Client: My target is a nucleotidyltransferase family protein from Rickettsieae: MKVNISHHGLSKEQLNILRNILLPFSKQIESVGLFGSRATGSYRPNSDIDIVIYGSLDEKTLDRIFTLLNDSNLPVKVDVQSYDLITYPPLKEHIDANMLLLFTHDQFEEKLL

The starting design is an antibody Fv: VH: QVQLVQSGAEVKKPGASVKVSCKAFGYDFTIFVMHWVRQAPGQGLEWVGWIKPLAGNTNYAQKFQGRVTMTRDTSISTAYMELSRLRSDDTAVYYCARMLPPEYEKAIWGQGTMVTVSS VL: DIQMTQSPSSVSASVGDRVTIACRASESIRRSLNWYQQRPGKAPQLLIYAARTLESGVPSRFSGSGSGTDFTLTINSLQPEDFATYYCQQSRYPPYTFGGGTKLEIK

How does it sit?

Consultant: All structures and binding outcomes here are predictions, with no measured affinities behind them. Numbering is sequential along each chain; binder residues carry VH or VL, and all others are the target's.

The Fv lies along a target helix and the following loop. VL Arg30, VL Arg31 and VL Arg92 surround acidic Asp63, while VL Tyr49 and VH Glu103 meet Arg64. Farther along, VH His35 hydrogen-bonds to Asp71, and CDR-H1 and CDR-H2 hold the loop around Asn73.

Client: What about VH Pro102 to Val with VL Arg92 to Phe?

Consultant: The proline grazes Arg64 and Leu68; the arginine forms a salt bridge with Asp63 and rests against Phe66. The pair gives a large predicted loss, with no reliable placement. Phenylalanine cannot keep the salt bridge, a plausible cause, though this variant cannot separate the mutations.

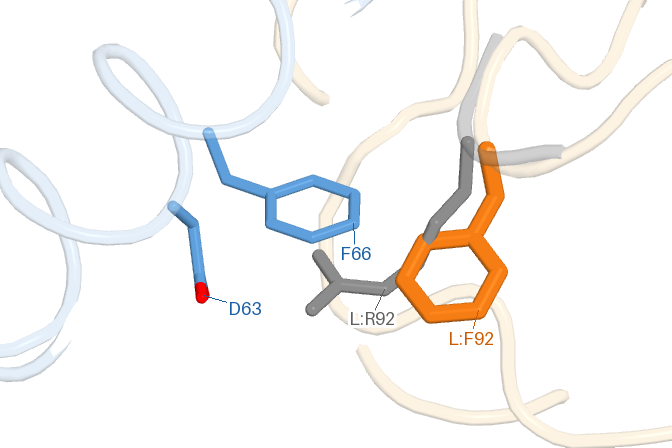
VL Arg92 to Phe is overlaid on the earlier pose near target Asp63 and Phe66, with the old side chain gray, the new orange and the target blue. These views use one predicted model apiece and draw its polar contacts as dashes; some don't hold up in repeat predictions, and the text doesn't count them.

Client: And VH Phe32 to Ser with VH Glu103 to Ser?

Consultant: The phenylalanine brushes Asn73, and the glutamate pairs with Arg64. Predicted binding is reduced, and the binding mode becomes uncertain. Losing either the charge pair or the aromatic bulk supporting CDR-H1 could be responsible.

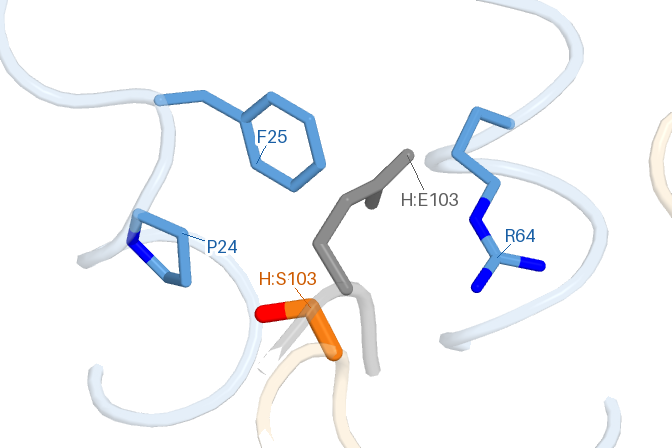
VH Glu103 to Ser is shown with target Pro24, Phe25 and Arg64.

Client: How about VH Tyr104 to Met with VL Tyr49 to Leu?

Consultant: The VH tyrosine just reaches Pro24, while the VL tyrosine, a framework residue, lies against Arg64. This variant is predicted to be very damaging, and its contacts cannot be assigned. Leucine may poorly replace a flat ring beside arginine.

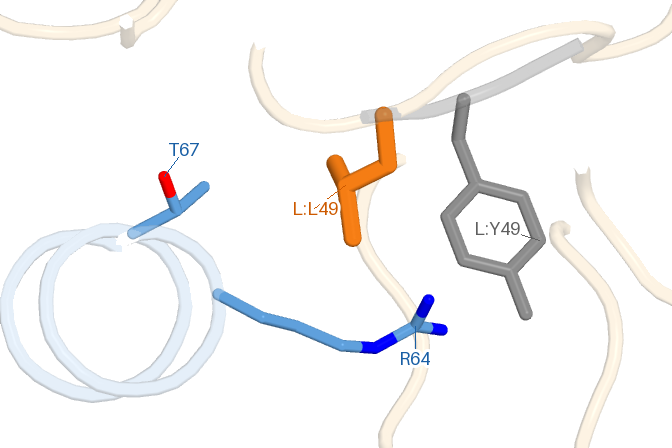
VL Tyr49 to Leu is shown with target Arg64 and Thr67.

Client: What of VH Asn57 to Lys with VL Arg30 to Tyr?

Consultant: The asparagine skims Pro75, and the arginine makes a salt bridge to Asp63. Predicted affinity is much lower, without a dependable pose. Removing a positive charge beside Asp63 may hurt, as may adding one beside nonpolar Pro75.

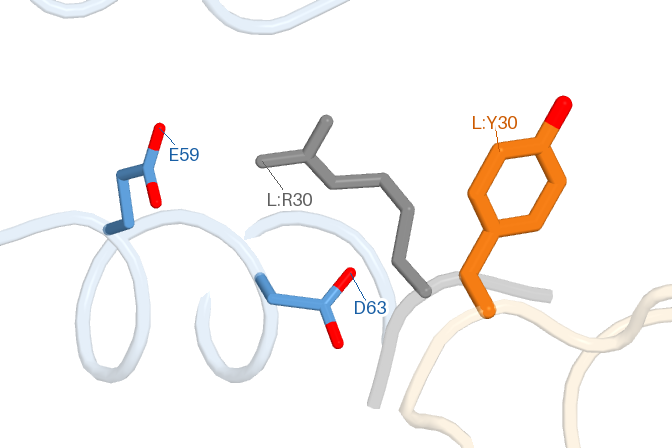
VL Arg30 to Tyr is shown with target Glu59 and Asp63.

Client: And VH Tyr104 to Asn alone?

Consultant: That tyrosine has only its glancing contact with Pro24. The mutation is predicted to be tolerated, though it is not carried forward. Asparagine makes no lasting contact, and VH Glu103 settles against Pro24, so the ring seems dispensable in this design.

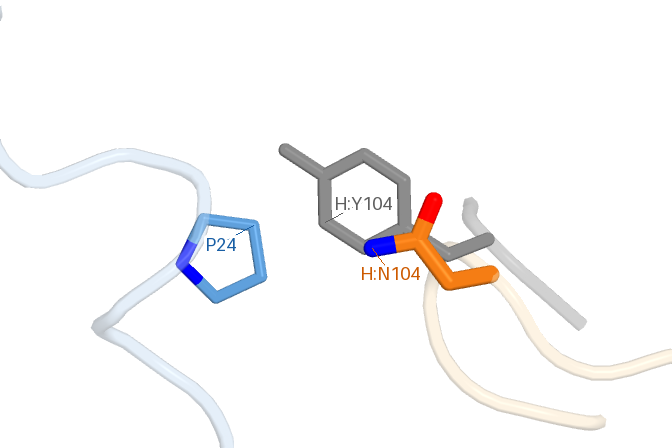
VH Tyr104 to Asn is shown with target Pro24.

Client: What does VH Asn57 to Tyr do?

Consultant: It replaces the asparagine at the edge of Pro75 and is predicted to destabilize the complex. No clear pose emerges. Aromatic rings often stack well on proline, but this one may be too bulky for the space.

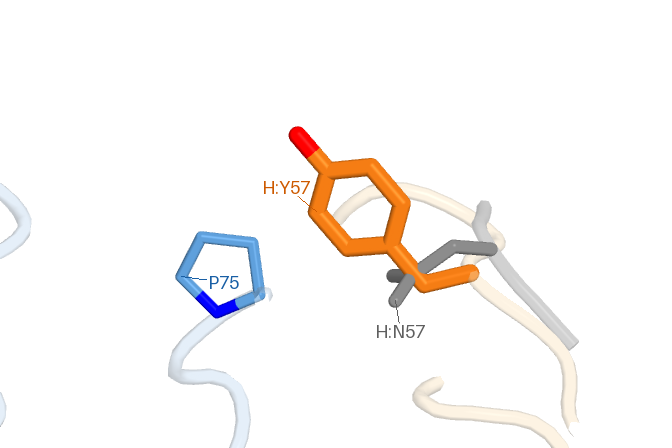
VH Asn57 to Tyr is shown with target Pro75.

Client: Consider VH Pro53 to Ala with VH Leu54 to Gly.

Consultant: The proline lightly meets Asn73; the leucine rests against it and adds a backbone hydrogen bond. Predicted binding is sharply reduced, leaving the placement unresolved. Both mutations make the backbone more flexible, which may loosen CDR-H2, and glycine offers Asn73 no side chain.

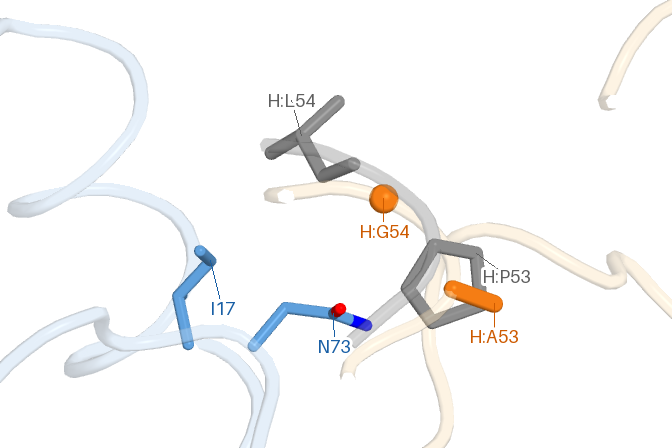
VH Leu54 to Gly and VH Pro53 to Ala are shown with target Ile17 and Asn73.

Client: What about VH Val33 to Ala with VL Arg31 to Thr?

Consultant: The valine contacts Asp71 and Ser72. The arginine forms salt bridges with Glu59 and Asp63 and lies against Lys60. The result is a large predicted gain, and this becomes the working design.

VH Ala33 makes a backbone-to-backbone hydrogen bond with Asp71, and VH Phe32 now nestles against Ile21, Asp71 and Ser72. VL Thr31 hydrogen-bonds to Asp63 through backbone and side chain, although VL Ser32 loses its bond to Thr67. Smaller residues may let the loops sit closer, but the credit belongs to the pair.

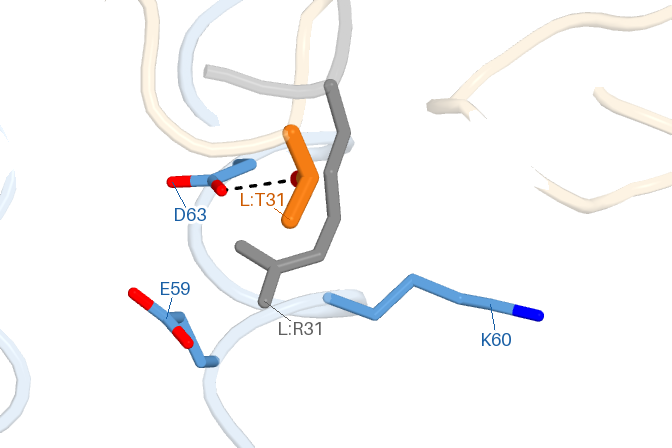
VL Arg31 to Thr is shown with target Glu59, Lys60 and Asp63.

Client: On that background, how does VL Arg92 to Phe fare alone?

Consultant: The arginine still engages Asp63 and Phe66. Replacing it is predicted to be highly damaging, and no trustworthy pose remains. An aromatic neighbor for Phe66 apparently cannot make up for the salt bridge.

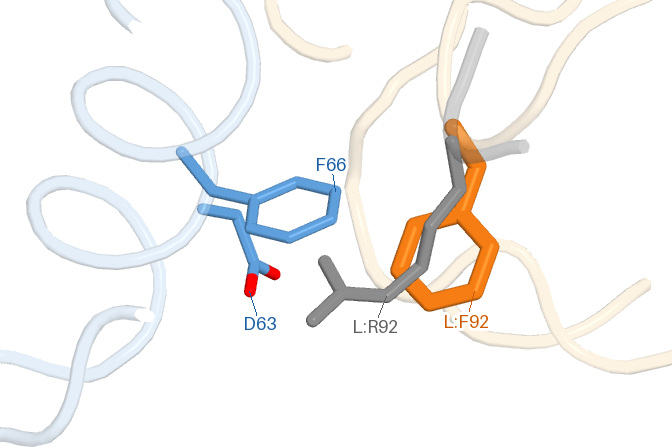
VL Arg92 to Phe is shown with target Asp63 and Phe66.

Client: And VH Pro101 to Trp with VL Arg30 to Lys?

Consultant: The proline's backbone hydrogen-bonds to Arg64, and the arginine now pairs with both Glu59 and Asp63. Predicted affinity is far lower. Tryptophan reaches Ile21 and Leu68, but the Arg64 bond goes and VH Phe32 leaves Asp71 and Ser72. Lysine touches Asp63 without either salt bridge. These losses seem to outweigh the new contacts.

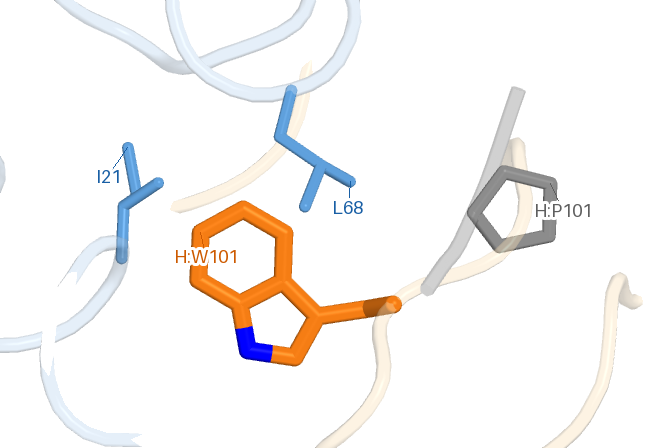
VH Pro101 to Trp is shown with target Ile21 and Leu68.

Client: What happens with VL Arg52 to Ser?

Consultant: This arginine has no consistent target contact. The mutation is predicted to be advantageous and joins the working design. Serine hydrogen-bonds to Lys60, and removing a positive charge near that lysine probably also eases repulsion.

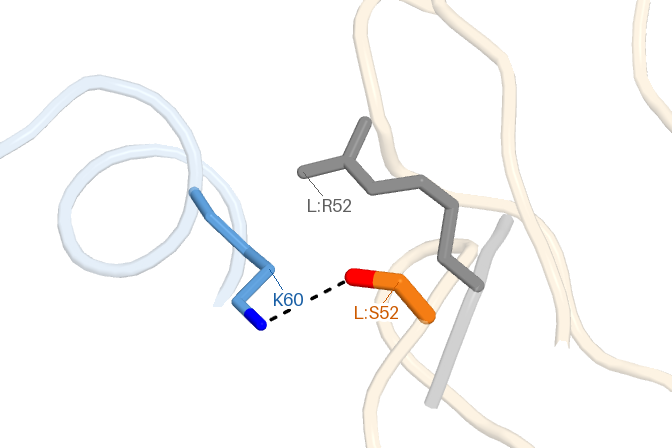
VL Arg52 to Ser is shown with target Lys60.

Client: And VH Lys52 to Gln?

Consultant: The lysine hydrogen-bonds to the backbone of Asn70, Ser72 and Leu74. The predicted loss is large, and the variant cannot be placed reliably. Carbonyls exposed at a helix end favor a positive group, which neutral glutamine presumably cannot imitate.

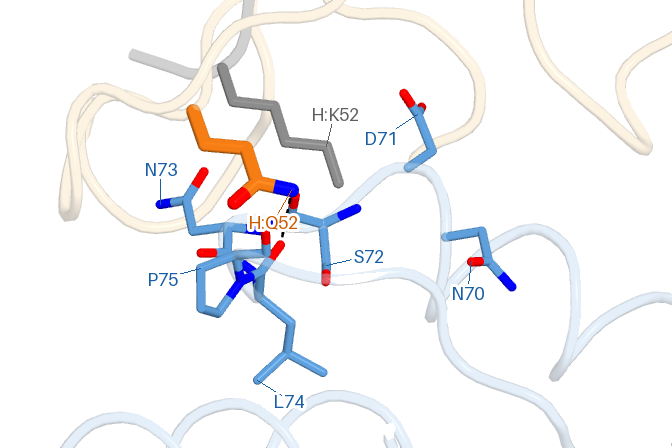
VH Lys52 to Gln is shown with target Asn70 through Pro75.

Client: How about VH Ile31 to Leu?

Consultant: The isoleucine bonds to Asn73 through its backbone. Predicted binding is essentially unchanged, and the working design keeps isoleucine. Leucine only brushes Ser72 and Asn73; the contacts do not explain why losing those bonds costs so little.

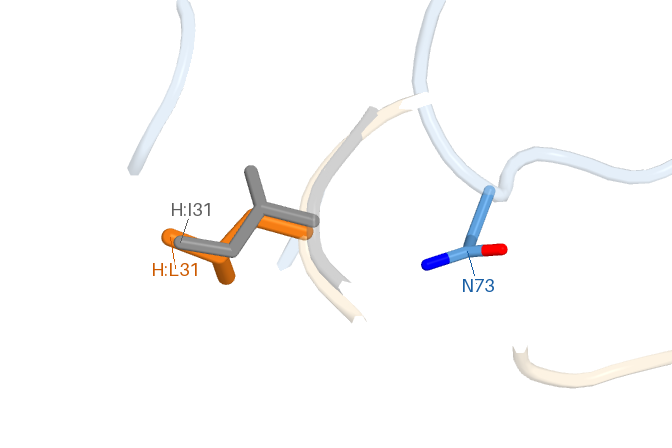
VH Ile31 to Leu is shown with target Asn73.

Client: What of VL Thr31 to Gly?

Consultant: The threonine holds Asp63 with both hydroxyl and backbone. Predicted affinity is lower. Glycine scarcely reaches Asp63, and VL Arg30 loses its salt bridge to Glu59, although VH gains some contacts. Threonine likely both anchors the loop and positions its neighbor.

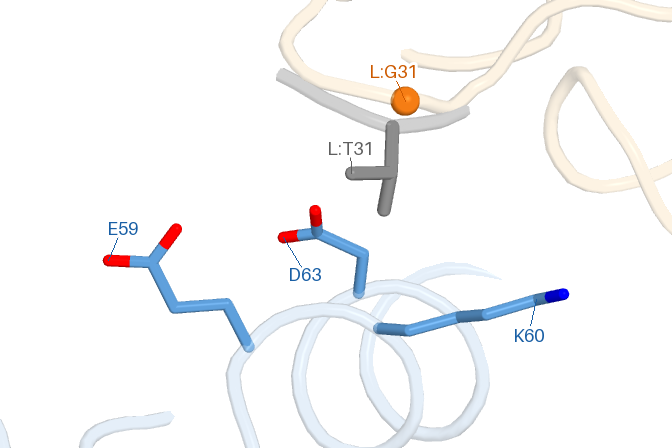
VL Thr31 to Gly is shown with target Glu59, Lys60 and Asp63.

Client: Consider VH Pro53 to Asn with VL Tyr49 to His.

Consultant: The proline grazes Asn73, and the tyrosine lies against Arg64. Together the mutations are predicted to destabilize the complex greatly. Each new residue hydrogen-bonds to its predecessor's partner, but VH Ile31 and VH Leu54 lose backbone bonds to Asn73. Proline may preserve a loop shape worth more than the added bonds, though histidine could share the blame.

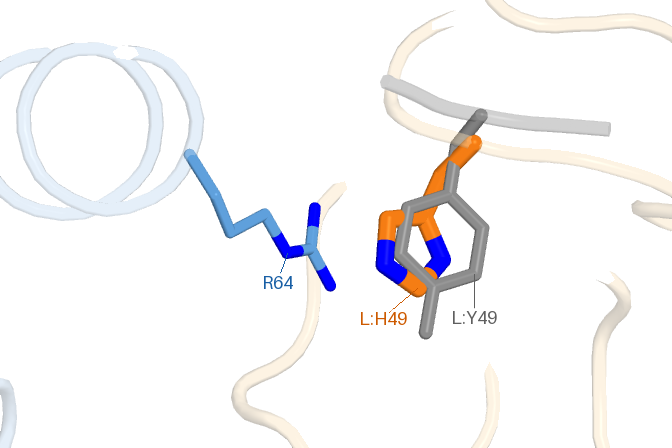
VL Tyr49 to His is shown with target Arg64.

Client: And VH Leu54 to Ile with VH Asn57 to Val?

Consultant: The leucine holds Asn73, while the asparagine hardly meets Pro75. Predicted binding is improved, so both mutations enter the working design. Isoleucine keeps the Asn73 contacts, and valine sits against Pro75. Elsewhere, VH Tyr104 engages Ile21 and Leu68, and the backbone bond to Arg64 passes from VH Pro101 to VH Leu100. Compact, nonpolar valine may fit where tyrosine seems too large, but neither mutation is assessed alone.

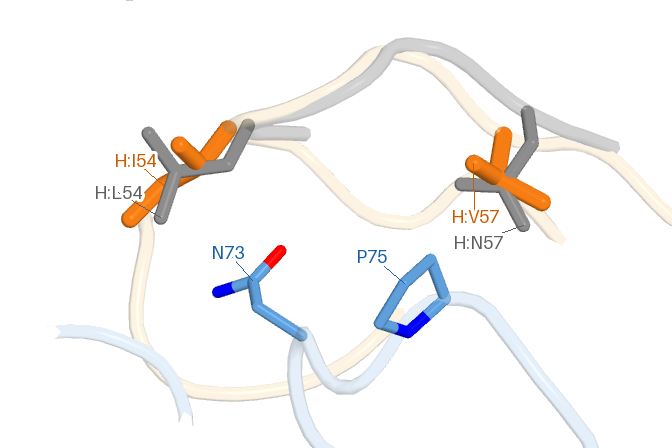
VH Leu54 to Ile and VH Asn57 to Val are shown with target Asn73 and Pro75.

Client: What about VH Lys52 to Arg with VL Tyr49 to Gly?

Consultant: The lysine binds the backbone of Asn70, Ser72 and Leu74, and the tyrosine flanks Arg64. A large predicted loss follows. Arginine retains those hydrogen bonds, but glycine makes no stable contact, and VH Leu100 loses its hold on Arg64, Thr67 and Asp71. The missing ring is a plausible cause, though the bulkier arginine may contribute.

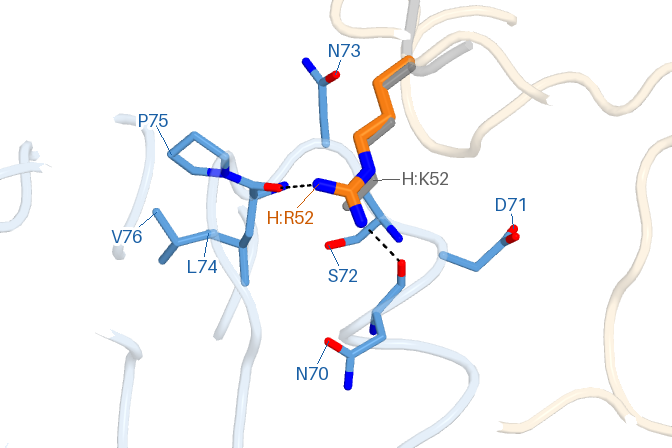
VH Lys52 to Arg is shown with target Asn70 through Val76.

Client: And VH Ala33 to Val with VL Thr31 to Glu?

Consultant: The alanine bonds to the Asp71 backbone, and the threonine to Asp63. Predicted binding is strongly reduced. Valine touches Asp71 and Ser72 without that backbone bond, and VH Phe32 loses Ile21, Leu68 and Asp71. Glutamate gains a salt bridge to Lys60 but sits close to negative Asp63. Crowding and repulsion may both matter.

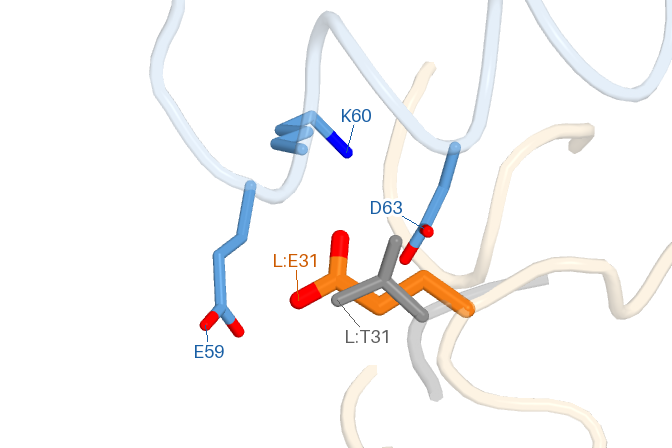
VL Thr31 to Glu is shown with target Glu59, Lys60 and Asp63.

Client: Which design comes out best overall?

Consultant: It combines VH Val33 to Ala, VH Leu54 to Ile, VH Asn57 to Val, VL Arg31 to Thr and VL Arg52 to Ser, and its predicted affinity is much higher than the start's. Its sequence is: VH: QVQLVQSGAEVKKPGASVKVSCKAFGYDFTIFAMHWVRQAPGQGLEWVGWIKPIAGVTNYAQKFQGRVTMTRDTSISTAYMELSRLRSDDTAVYYCARMLPPEYEKAIWGQGTMVTVSS VL: DIQMTQSPSSVSASVGDRVTIACRASESIRTSLNWYQQRPGKAPQLLIYAASTLESGVPSRFSGSGSGTDFTLTINSLQPEDFATYYCQQSRYPPYTFGGGTKLEIK

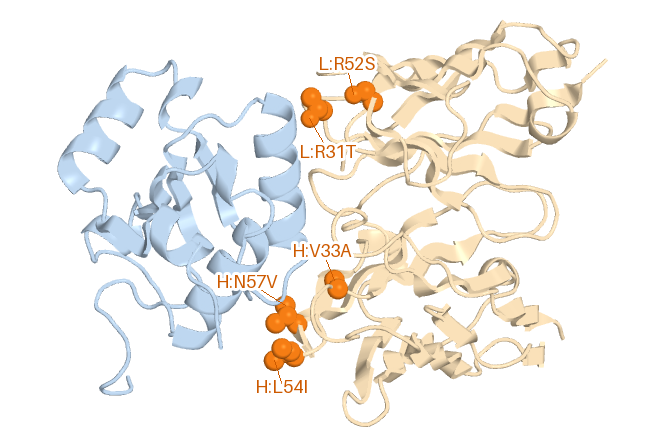
The whole final complex is shown with the target pale blue, the binder pale orange and side chains that differ from the start as orange spheres.

Client: So what does this target want from a binder?

Consultant: The predictions favor matching charge locally along the helix: VL Arg30 and VL Arg92 at the acidic patch, the hydroxyl of VL Thr31 at Asp63, and small, neutral VL Ser52 at Lys60. Arg64 appears to suit acidic VH Glu103 and aromatic VL Tyr49, though that evidence comes from paired mutations.

At the helix end and loop, they favor positive VH Lys52 against the backbone, small VH Ala33 beside aromatic VH Phe32, and a firm CDR-H2 with VH Pro53 and nonpolar VH Ile54 and VH Val57. They argue against stripping the charge from VH Lys52 or VL Arg92, putting glycine at contact positions, crowding Pro75 with a large ring, or gaining a new contact at the cost of established ones.